Engineer: The target is a molecular chaperone from unclassified Anaerocolumna, or possibly one domain of it: MEEKTLREQQMEALEELDNYLNRLLPAVKSIINELRGEKRADTDELFQAITNGINWTIEVLNRTMEIINESGDAIDKENINIAINKLSISIKEHDDLDKAMVLEKYILPFLSTLKSRIQIVTNIAI

The starting antibody Fv, numbered sequentially along each chain, is: VH: QVQLVQSGAEVKKPGSSVKVSCKASGGSFNRFAASWVRQAPGQGLEWMGGIFPIDGTTNYAQKFQGRVTITADESTSTAYMELSSLRSEDTAVYYCARAFDFDPSYNFWGQGTLVTVSS VL: DIQMTQSPSSLSASVGDRVTITCRASQSFFSRFNWYQQKPGKAPKLLIYAASKLKSGVPSRFSGSGSGTDFTLTISSLQPEDFATYYCQQGNRSGTTFGQGTKVEIK

Analyst: Every structure and outcome here is a computed prediction, with nothing measured in a lab.

Engineer: Does binding survive light-chain p.Ser94Thr, in CDR-L3, intact?

Analyst: Yes, it is predicted to stay intact. Ser94 only grazes target Glu16, and threonine makes no lasting contact, so the extra methyl seems to add little. The starting design remains the incumbent.

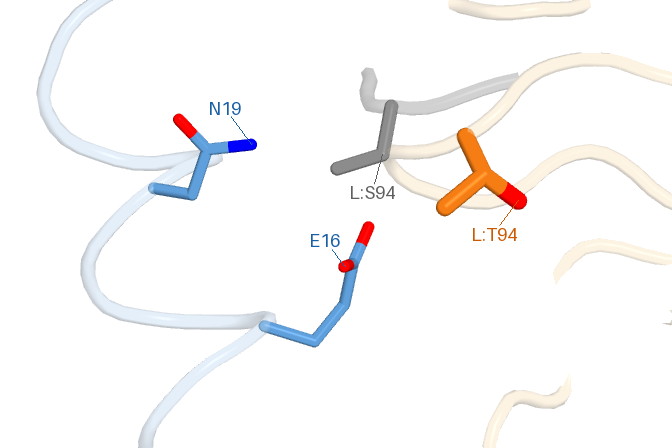
Light-chain p.Ser94Thr near target Glu16 and Asn19, with the old side chain gray, the new one orange and target residues blue. Throughout, dashed lines are the polar contacts of just the one model drawn; some don't hold up in repeat predictions, and the text doesn't count them.

Engineer: Does heavy-chain p.Arg31Asp, in CDR-H1, sacrifice binding strength?

Analyst: Yes, a great deal of predicted strength is sacrificed. Arg31 forms salt bridges with target Glu34 and Asp42 and a hydrogen bond to target Ser30. The variant cannot be placed reliably, but aspartate would presumably repel those acids. Arginine stays.

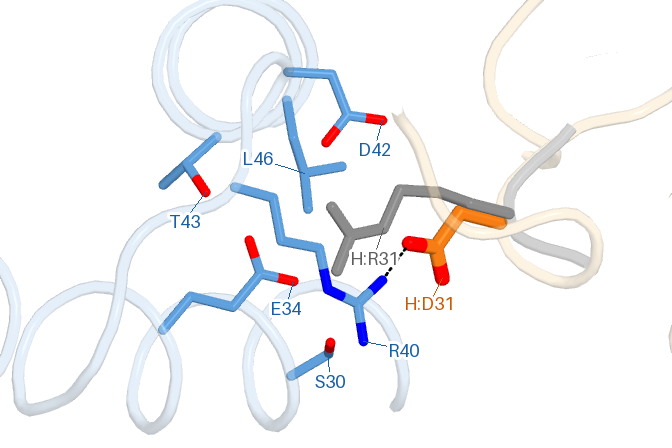
Heavy-chain p.Arg31Asp near target Ser30, Glu34, Arg40 and Asp42.

Engineer: Say we put heavy-chain p.Phe100Tyr and p.Phe102Asp into CDR-H3. Gain, loss, or no real change in binding?

Analyst: A large predicted loss, with no dependable pose. In the incumbent, Phe100 rests on target Glu45, Leu46 and Ala49, while Phe102 lies in a largely hydrophobic target patch including Tyr20, Leu24, Leu46 and Ile50. Burying a charge there is probably costly, although neither mutation is tested alone. Both are dropped.

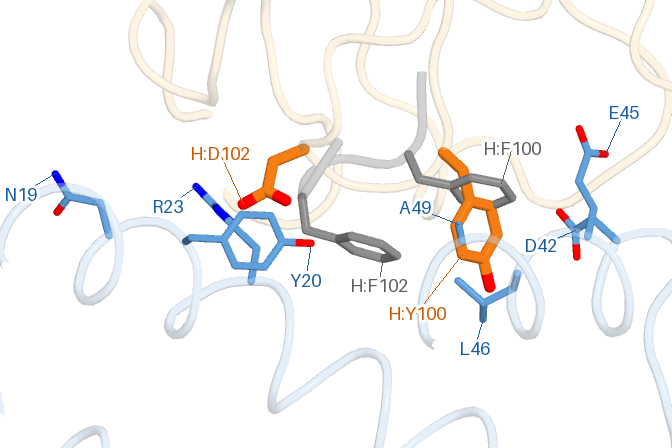
Heavy-chain p.Phe100Tyr and p.Phe102Asp, laid onto the earlier pose, near target Tyr20, Arg23, Glu45 and Leu46.

Engineer: Does binding survive heavy-chain p.Arg31Asp combined with light-chain p.Ser28Asn, in CDR-L1?

Analyst: No, it is predicted to weaken sharply, again without a reliable pose. Light-chain Ser28 has a backbone hydrogen bond with target Arg63 in the incumbent. Since the charge reversal at heavy-chain 31 is very damaging alone, the asparagine's effect cannot be read. Neither is kept.

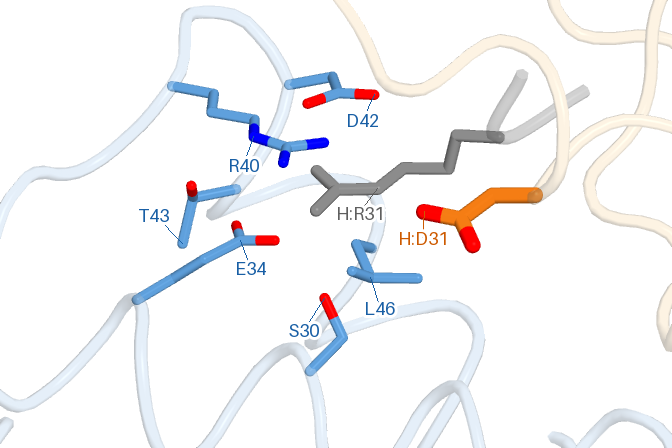
Heavy-chain p.Arg31Asp beside target Glu34, Asp42 and Leu46.

Engineer: Do heavy-chain p.Phe52Tyr, in CDR-H2, and p.Phe108Ser, in CDR-H3, sacrifice binding strength?

Analyst: No, predicted strength improves, and this variant becomes the incumbent. Tyr52 lies against target Arg23 as phenylalanine does, while Ser108 gives up the ring's contact with target Glu45. The binder shifts, and that glutamate gains a salt bridge with heavy-chain Arg98 and packing from heavy-chain Phe32. A charged partner may suit it better, but neither mutation can take sole credit.

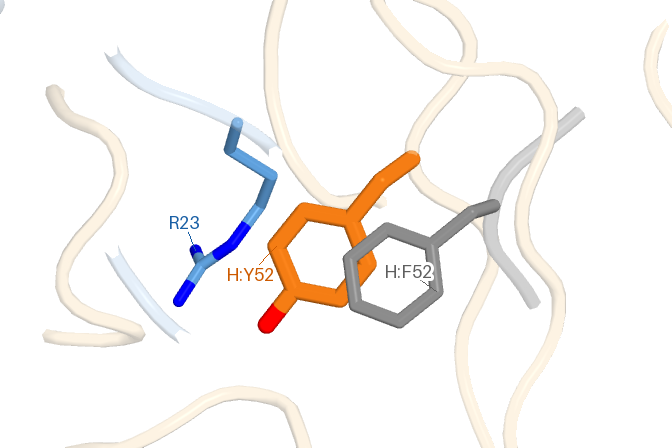
Heavy-chain p.Phe52Tyr beside target Arg23.

Engineer: Say we introduce heavy-chain p.Ile54Val, in CDR-H2, and light-chain p.Ser31Asn, in CDR-L1. Gain, loss, or no real change?

Analyst: No real change is predicted. The shorter valine loses isoleucine's contact with target Ala27, and Asn31 merely brushes target Glu59, where serine makes a hydrogen bond. Neither contact appears essential, and the incumbent stands.

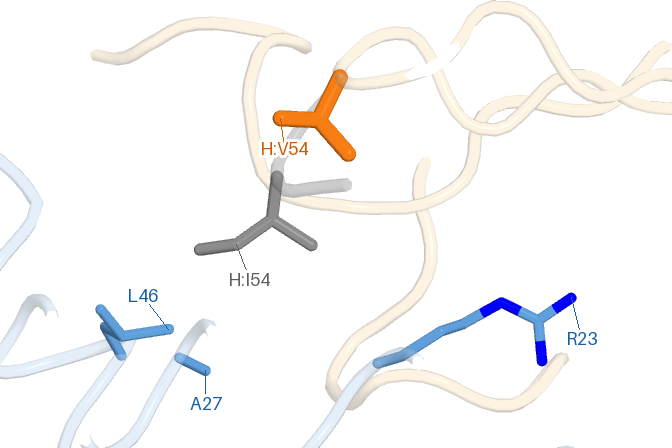
Heavy-chain p.Ile54Val near target Arg23, Ala27 and Leu46.

Engineer: Does binding survive light-chain p.Arg93Ala, in CDR-L3, intact?

Analyst: Yes, and it is predicted to improve. In the incumbent, Arg93 hardly reaches target Asn19. Alanine settles against that residue and makes backbone hydrogen bonds with target Glu16 and Arg23. Removing a long, positive side chain near the target's arginine plausibly lets the backbone approach. The mutation is carried forward.

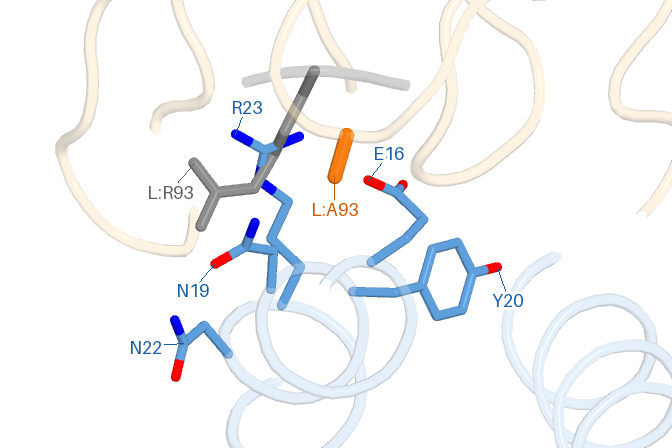
Light-chain p.Arg93Ala near target Glu16, Asn19 and Arg23.

Engineer: Does heavy-chain p.Asp103Gly, in CDR-H3, sacrifice binding strength?

Analyst: No, modelled strength improves, giving a new incumbent. Asp103 only skims target Tyr20, and glycine has no stable contact. However, the pose shifts: heavy-chain Phe100 gains target Tyr20, Arg23 and Leu24, while heavy-chain Ile54 leaves target Arg23 and Ala27. Glycine's flexibility, or the removal of a charge, may help the loop seat that ring.

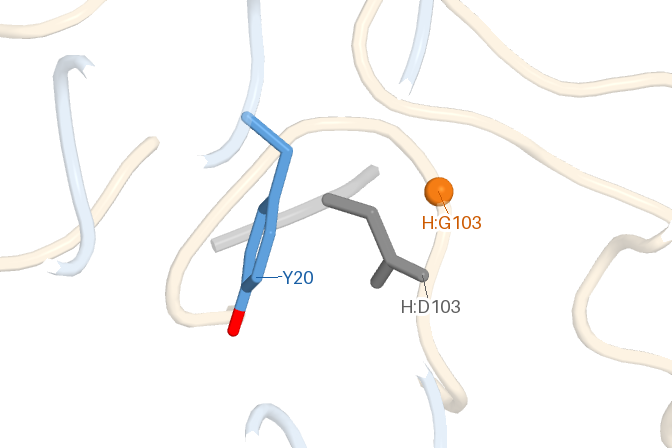
Heavy-chain p.Asp103Gly beside target Tyr20.

Engineer: Say we introduce light-chain p.Ser31Asn alone. Gain, loss, or no real change?

Analyst: No real change in computed binding. Either side chain now just brushes target Trp56. Nearby, light-chain Phe29 gains contact with target Gln10 as light-chain Phe30 loses it, suggesting an even trade. The incumbent stays.

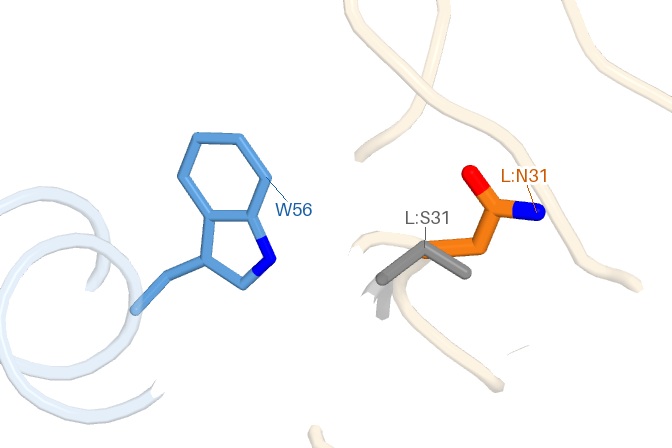
Light-chain p.Ser31Asn beside target Trp56.

Engineer: Does binding survive light-chain p.Arg32Gln, in CDR-L1, intact?

Analyst: No, it is predicted to weaken, so arginine stays. Both residues lie against target Trp56, but heavy-chain Phe100 loses its contact with target Arg23. Arginine's charge may suit the aromatic ring and nearby acids, though the local contacts don't settle the cause.

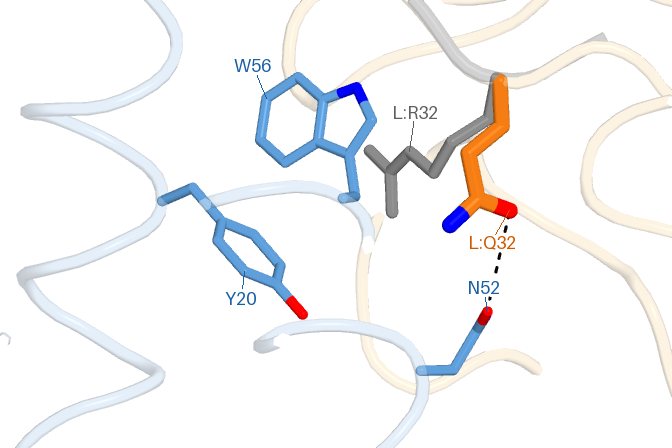
Light-chain p.Arg32Gln near target Tyr20, Asn52 and Trp56.

Engineer: Does combining heavy-chain p.Pro104Ser with light-chain p.Ser31Asn, p.Asn92Thr and p.Ser94Asn sacrifice binding strength?

Analyst: No, predicted strength improves, and all four enter the incumbent. In CDR-H3, Ser104 grazes target Tyr20, whereas proline has no lasting contact. Light-chain 31 goes from skimming target Trp56 to resting on target Glu59. In CDR-L3, Thr92 keeps the packing against target Glu16, while Asn94 loses serine's hydrogen bonds to target Glu16 and Asn19. Elsewhere, light-chain Arg24 reaches target Met1, and light-chain Ser26 gains a backbone hydrogen bond with target Lys4. That wider reach may help, but the gain belongs to the set.

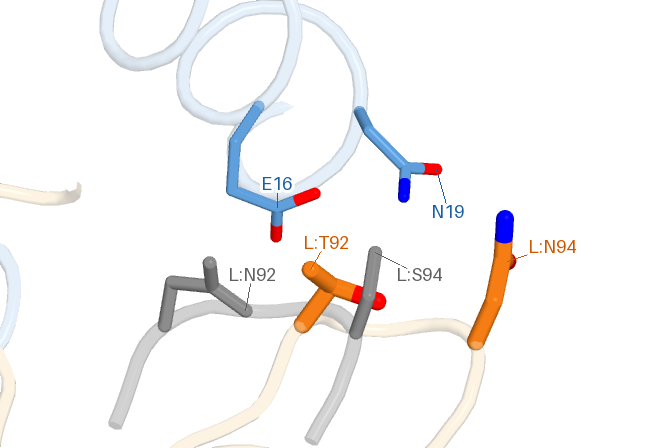
Light-chain p.Ser94Asn and p.Asn92Thr near target Glu16 and Asn19.

Engineer: Say we engineer in heavy-chain p.Phe32Ser, in CDR-H1, and p.Arg98Phe, in CDR-H3. Gain, loss, or no real change?

Analyst: A large predicted loss. Phe32 covers target Asp42, Glu45 and Leu46, and Arg98 pairs with that same glutamate. Neither replacement holds a contact, and the pose shifts, drawing heavy-chain Phe100 off target Tyr20, Arg23 and Leu24. The missing ring, the missing charge or both could be responsible. The incumbent is retained.

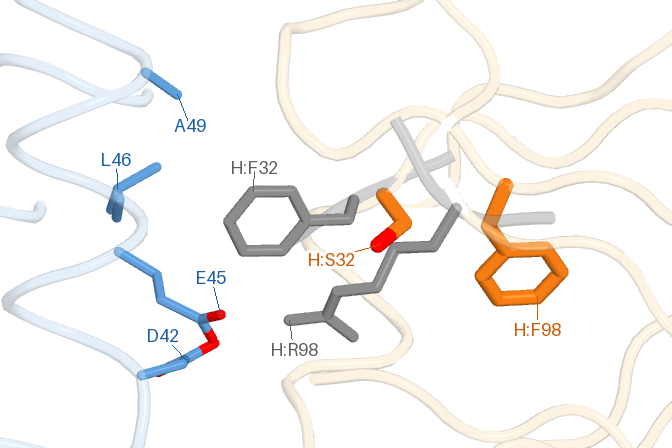
Heavy-chain p.Phe32Ser and p.Arg98Phe near target Asp42, Glu45 and Leu46.

Engineer: Does binding survive heavy-chain p.Asp101Tyr, in CDR-H3, intact?

Analyst: Yes, it is expected to remain about the same. Asp101 touches target Tyr20 and sits near the like charge of target Glu16. Tyrosine hydrogen-bonds to that glutamate and spreads across target Asn19, Tyr20 and Arg23. However, light-chain Ser26 and Ser28 lose backbone hydrogen bonds with target Lys4 and Glu12, perhaps cancelling the benefit. The mutation is not kept.

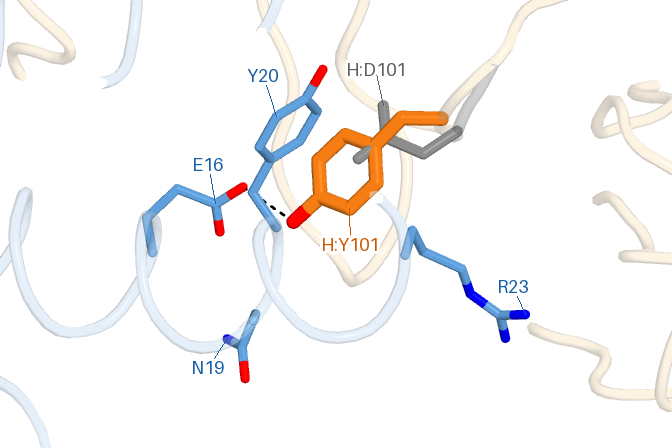
Heavy-chain p.Asp101Tyr near target Glu16, Asn19, Tyr20 and Arg23.

Engineer: Does light-chain p.Ser28Gly, in CDR-L1, sacrifice binding strength?

Analyst: No, predicted strength is preserved. Serine's hydrogen bond and packing with target Gln9 disappear, but the backbone hydrogen bond with target Glu12 persists, so the side chain seems dispensable. The incumbent is unchanged.

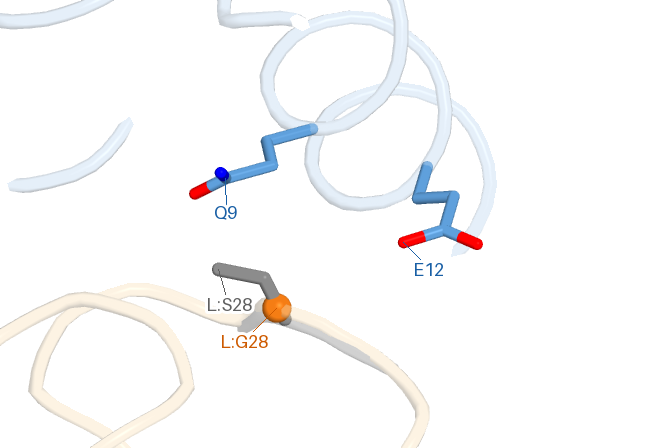
Light-chain p.Ser28Gly near target Gln9 and Glu12.

Engineer: Which design is best overall?

Analyst: The one carrying heavy-chain p.Phe52Tyr, p.Asp103Gly, p.Pro104Ser and p.Phe108Ser with light-chain p.Ser31Asn, p.Asn92Thr, p.Arg93Ala and p.Ser94Asn. Its interface is confidently modelled, and it is predicted to bind far better than the start.

Its sequence is: VH: QVQLVQSGAEVKKPGSSVKVSCKASGGSFNRFAASWVRQAPGQGLEWMGGIYPIDGTTNYAQKFQGRVTITADESTSTAYMELSSLRSEDTAVYYCARAFDFGSSYNSWGQGTLVTVSS VL: DIQMTQSPSSLSASVGDRVTITCRASQSFFNRFNWYQQKPGKAPKLLIYAASKLKSGVPSRFSGSGSGTDFTLTISSLQPEDFATYYCQQGTANGTTFGQGTKVEIK

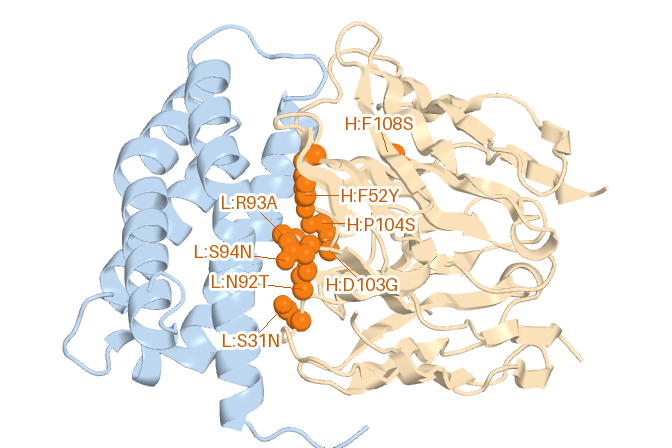
The final complex, with the target pale blue, the binder pale orange and side chains that differ from the start as orange spheres.

Engineer: What does this target want from a binder?

Analyst: The predictions favor arginines facing its acids: heavy-chain Arg31 at target Glu34 and Asp42, heavy-chain Arg98 at target Glu45, and light-chain Arg32 at target Glu16, beside target Trp56. Target Arg23 is met by heavy-chain Asp55 and Tyr52.

They also favor aromatic rings along its helices. Heavy-chain Phe100 ends up covering target Tyr20, Leu24, Ala27 and Leu46, the patch heavy-chain Phe102 occupies at the start. Heavy-chain Phe32 lies over target Glu45 and Leu46, while light-chain Phe29 and Phe30 cover the target from Gln9 to Glu16. Small residues are preferred at light-chain 93 and heavy-chain 103, probably because they let the loops settle.

The predictions argue against an acid at heavy-chain 31, glutamine at light-chain 32, and removing heavy-chain Phe32 and Arg98 together. A charge in the hydrophobic patch also looks unfavorable, though that evidence comes from a paired mutation. Extra contacts at one position need not improve predicted binding when others are lost elsewhere.